# Mutating a minibinder against a Desulfonatronospira CBS-domain protein

The target is a putative signal transduction protein with CBS domains from Desulfonatronospira, possibly just one domain of it.

Target sequence: MLLQDILDSKLAQVVKVHQDETVAETIKLLEEMNVSGVFVVDDNDRLRGIFTEKDVVTCFATGVQASDTRVREVKRGDLVTFEPSTEVSLALATASKNKMRHLPIVQGDEIKGMITYRDLVSHVLPEICFMAEAM

Starting minibinder: DFDDIFEPLFDDDSPQDAFDELKDDYDIDDPDDFLLFMVSLFYIAFPRIFAQGDEDTPRKKRKLKRVQKQFMKYFKDNDDDFAFFLQ

All structures and binding outcomes here were computed by a structure prediction model, and none was measured experimentally.

## Mutant 1

F50→L in binder helix 3 and F85→L in helix 4 gave a better predicted binder. The starting design had no reliable placement, whereas L50 now lay against target M135, and L85 against target S122 and L125. The smaller, still hydrophobic leucines may have fitted more easily. Both were kept.

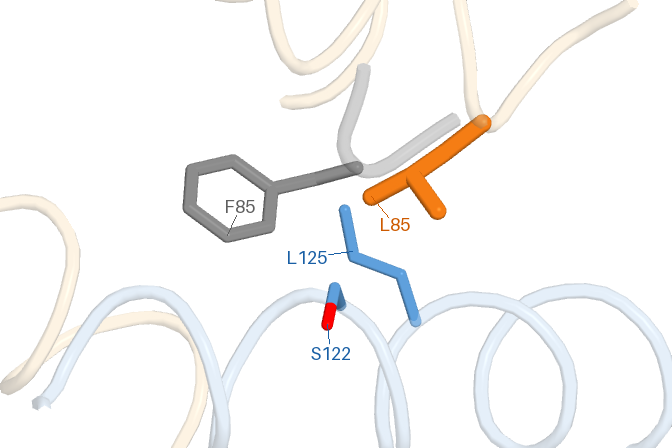
F85→L beside target S122 and L125 (blue), with the old side chain (gray) overlaid on the new (orange). Here and below, any dashes link polar atoms that lie close in one sampled model; the text goes by what most predictions agree on, which may be fewer bonds.

## Mutant 2

L36→E in helix 3 with Q68→R in helix 4 came out far behind in the prediction. Binder L36 had rested on target A95, S96 and Y117, while Q68 grazed target I128, C129 and A132. The mutant could not be placed confidently, perhaps because a charge now faced a largely nonpolar patch.

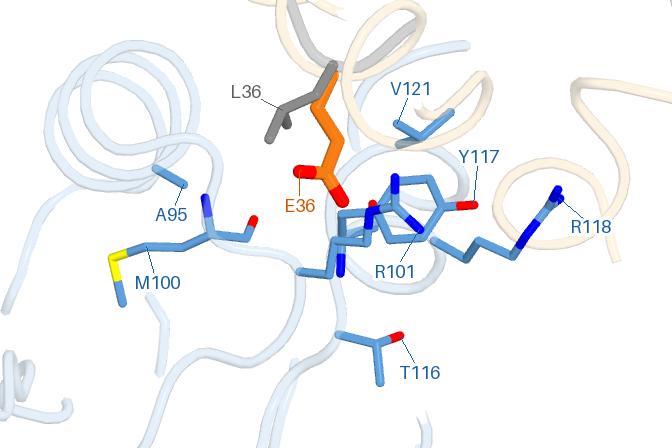
L36→E overlaid on the earlier pose, near target A95, R101, Y117 and R118.

## Mutant 3

D33→A, P47→W and I49→Y in helix 3, plus M72→L in helix 4, made a poorer predicted binder. D33 had formed a salt bridge with target R101, which alanine cannot do. P47, I49 and M72 had met target M131, M135 (faintly) and L125, respectively. No dependable pose remained to show which mutation mattered.

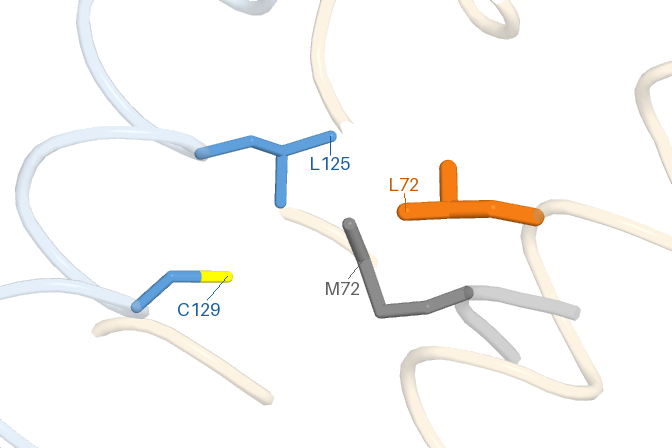
M72→L near target L125 and C129.

## Mutant 4

With F42→Y in helix 3 and Q68→N, the design fell behind in the prediction. Binder F42 had leaned on target I128, and the mutant's placement was uncertain. The added hydroxyl may have suited that nonpolar neighbor badly, or the shorter asparagine may have lost glutamine's light contacts.

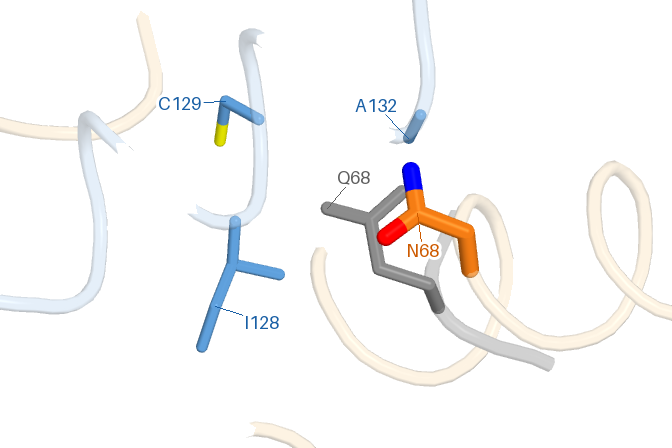
Q68→N near target I128, C129 and A132.

## Mutant 5

Pairing F46→Y in helix 3 with Q68→R produced a poorer predicted binder. Binder F46 had covered target I128, M131, A132 and M135, whose side chains offer a hydroxyl little to bond with. That might explain why the model found no convincing pose.

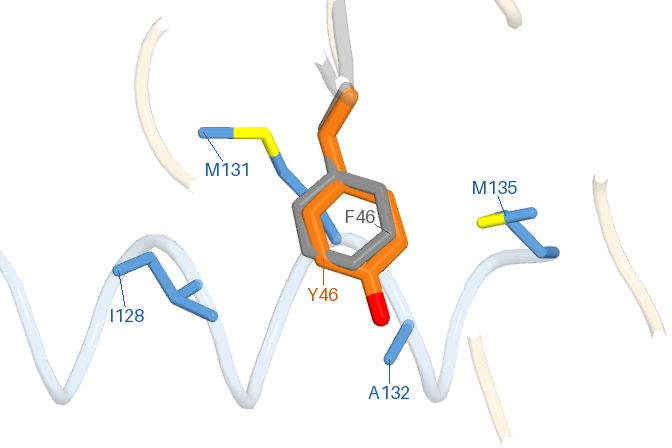
F46→Y near target I128, M131, A132 and M135.

## Mutant 6

D27→E, in the loop after helix 2, together with Q68→R also came out behind in the prediction and left the pose uncertain. Binder D27 had hydrogen-bonded to target K99 through its backbone, which glutamate could do too, so the contacts offered no clear explanation.

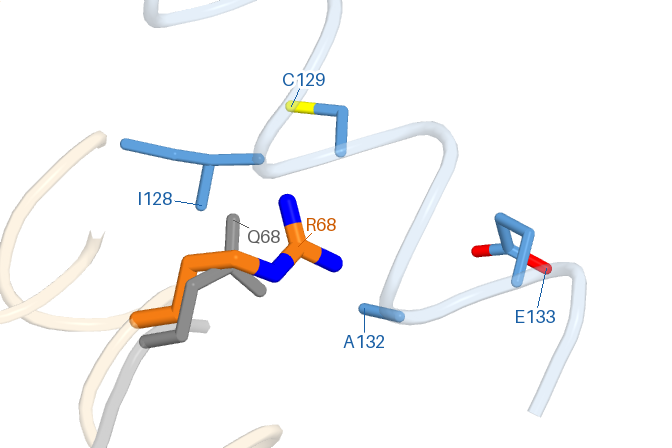
Q68→R near target I128, C129, A132 and E133.

## Mutant 7

L50→K, Q68→R and F75→R (helix 4) yielded a better predicted binder, the new best design so far. K50 gave up leucine's contact with target M135. The long R68 lay along target A132 and M135 and hydrogen-bonded to the A132 backbone. Unlike F75, R75 brushed target C129 and E133.

Binder F71 also settled onto target I128, C129 and A132, while M72 left target L125. Since Q68→R had appeared in three losing mutants, its value may have depended on the accompanying mutations.

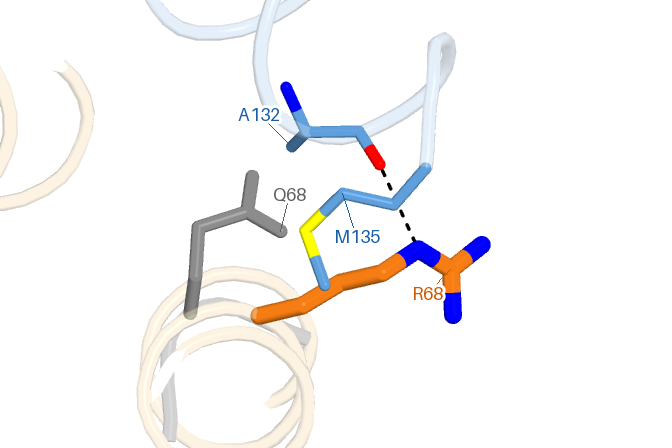
Q68→R beside target A132 and M135, with the old binder overlaid on the new pose.

## Mutant 8

D33→E, L36→A and F37→S in helix 3, with L64→H in helix 4, gave a much poorer predicted binder that lacked a reliable pose. Glutamate kept the charge that paired with target R101, but the others plausibly stripped away hydrophobic surface: L36 had met target A95, S96 and Y117, F37 had skimmed S96, and L64 had touched M135.

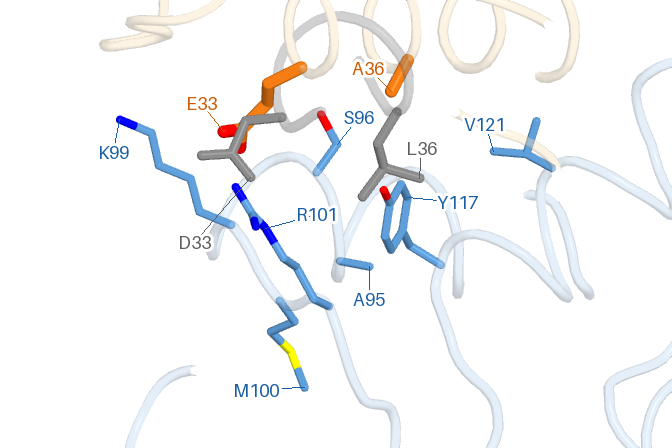
L36→A and D33→E overlaid on the earlier pose, near target S96, K99, R101 and Y117.

## Mutant 9

The mutant carrying F46→M, P47→I and R75→W finished far behind in the prediction, with no trustworthy placement. Flexible methionine may have covered target I128, M131 and A132 less well than the flat F46 ring. Alternatively, I47 may have fitted poorly by target M131, or bulky W75 by target E133.

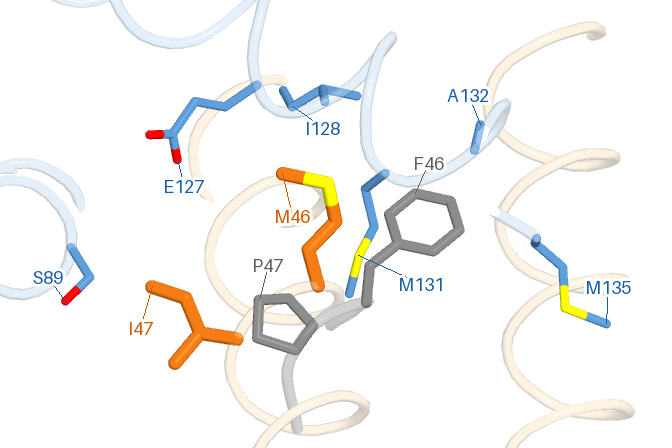
F46→M and P47→I near target S89, I128, M131 and A132.

## Mutant 10

D25→E in helix 2, S40→A and P47→V in helix 3, and M72→R came out ahead in the prediction, and all were carried forward. Position 25 stayed off the target. A40 still touched target L92 but lost serine's hydrogen bond to its backbone, and position 47 switched from target M131 to S89. Where M72 had only grazed target A132 and E133, R72 hydrogen-bonded to the A132 backbone.

Target K99 gained a salt bridge with binder D27 and a bond to the Y26 backbone, while target R101 lost its bridges to binder D30 and D32. No single mutation could be credited.

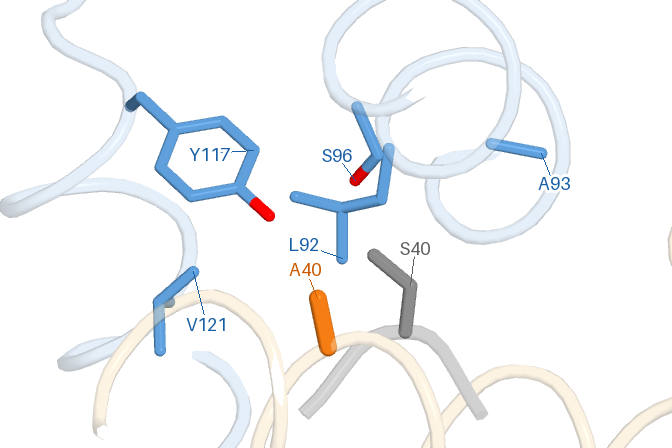
S40→A near target L92, A93 and S96.

## Mutant 11

Y26→T in helix 2, with A40→V, Y43→W and V47→S in helix 3, was a far poorer predicted binder and had no clear pose. Binder Y43 had nestled among target V88, S89, L92, V124, E127, I128 and M131. Enlarging it and A40, both against target L92, may have caused crowding. The smaller T26 and S47 also offered less surface to target S96 and S89.

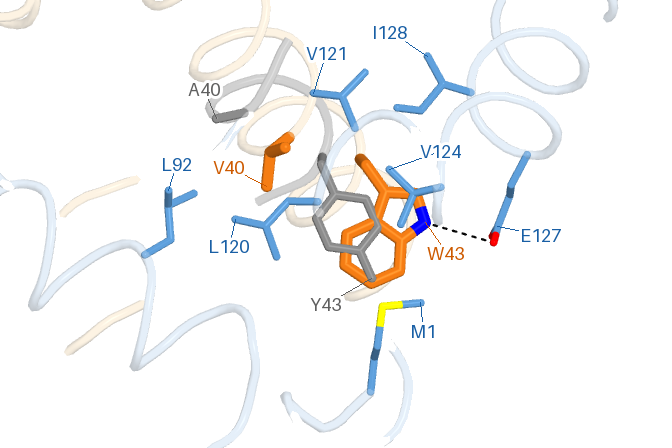
Y43→W and A40→V near target L92, V124, E127 and I128.

## Mutant 12

D27→K with V67→L in helix 4 moved ahead in the prediction and became the best design so far. Position 27 traded its salt bridge with target K99 for a backbone hydrogen bond, position 67 made no lasting target contact either way, and binder A40 left target L92. These contacts did not explain the gain.

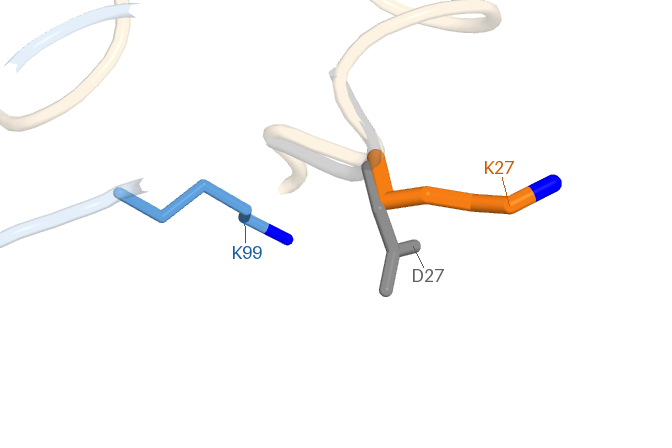
D27→K beside target K99.

## Mutant 13

F2→Y in helix 1, I44→K and F46→L in helix 3, and F84→L in helix 4 landed far behind in the prediction. The pose shifted. K44 lost isoleucine's hold on target S89, L92 and A93, and L46 kept target I128 and M131 but exchanged A132 for E127. New hydrogen bonds, from Y2 to target S96 and from the L84 backbone to target R118, apparently could not offset the disturbed packing.

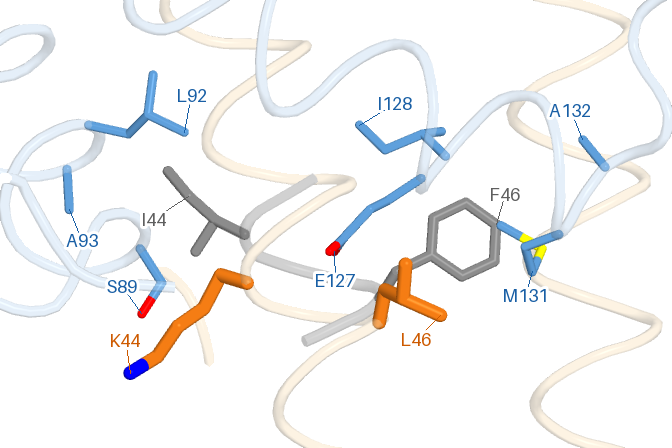
F46→L and I44→K near target S89, L92, I128 and M131.

## Mutant 14

L36→E with the reversion R68→Q made a poorer predicted binder. E36 retained leucine's contacts with target Y117, R118 and V121 and added a salt bridge to R118. Q68, like arginine, touched target A132 and bonded to the M131 backbone. However, binder Y43 lost target V88 and binder I44 lost target S89, suggesting that helix 3 sat less well.

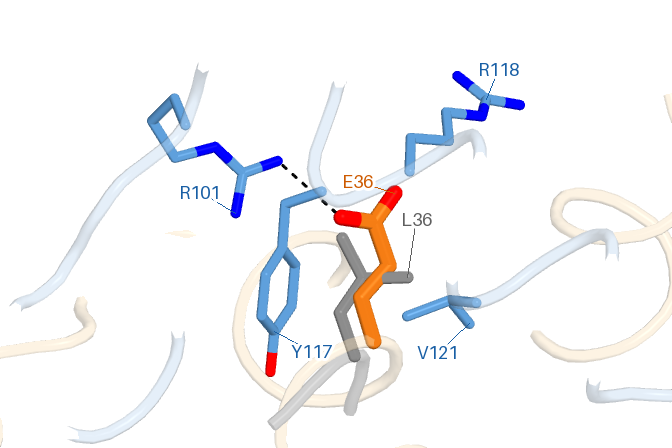
L36→E near target R101, Y117, R118 and V121.

## Mutant 15

D13→P in a loop, L36→E and F46→Y likewise trailed in the prediction. Position 13 remained away from the target, and E36 formed salt bridges with target R101 and R118. But Y46 kept only target M131, losing I128 and A132, and binder Y43 slipped off target V88 and I128. Lost hydrophobic contact seemed to outweigh the charge pairs.

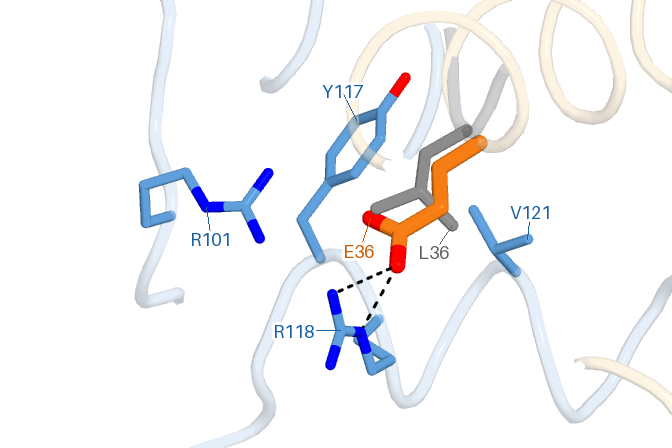
L36→E near target R101 and R118.

## Mutant 16

F2→L with F82→I in helix 4 gave a better predicted binder, and both were kept. F2 had touched only target A93, whereas L2 also reached target L90 and K97, and the binder's D1 backbone bonded to K97. I82 preserved the contact with target L125. Leucine's branched shape may have suited this surface, though it was not tested alone.

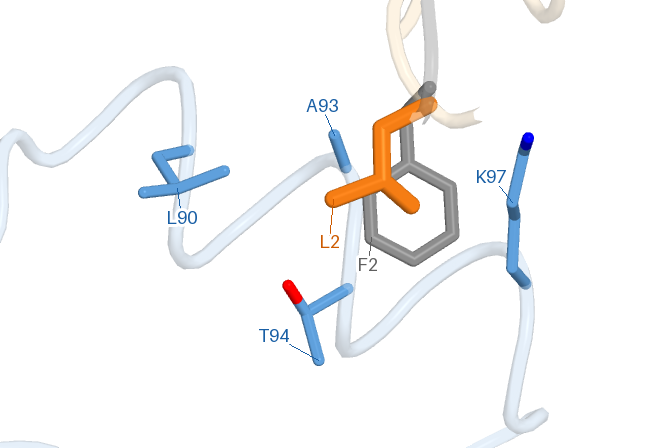
F2→L near target L90, A93 and K97.

## The final design

Mutant 16 was the best overall, a far better predicted binder than the starting design, with a confidently modelled interface.

Final sequence: DLDDIFEPLFDDDSPQDAFDELKDEYKIDDPDDFLLFMVALFYIAFVRIKAQGDEDTPRKKRKLKRLRKQFRKYRKDNDDDIAFLLQ

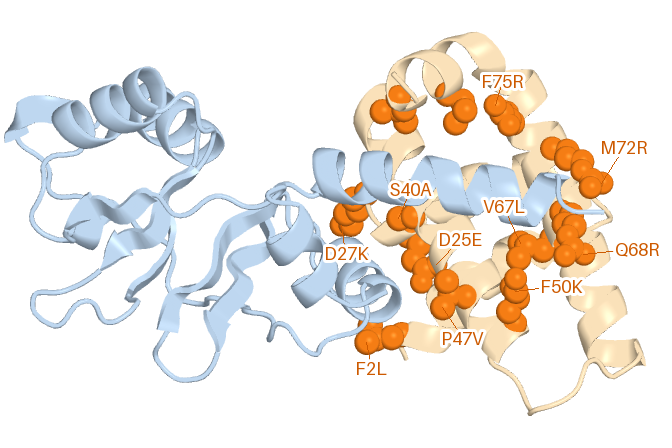
The final complex, with the target pale blue, the binder pale orange and side chains that differ from the start as orange spheres.

## What the target wants

The predictions favor a hydrophobic center on binder helix 3: Y43 between the target's helices, I44 on target L92 and A93, F46 on target I128, M131 and A132, and L36 on target Y117 and V121. Binder V39, I82, L85 and L86 surround target L125, F71 covers target I128 and C129, and L2 adds an aliphatic contact at target L90.

At the edges, they favor polar groups: binder R68 and R72 bonding to the backbone of target M131 and A132, D33 pairing with target R101, and the backbone of Y26 and K27 meeting target K99.

The predictions argue against charge at binder positions 36 and 44, extra bulk at 43, and replacing F46. These mutations always came with others, so their individual costs are inferred, but new salt bridges did not rescue mutants that lost central packing.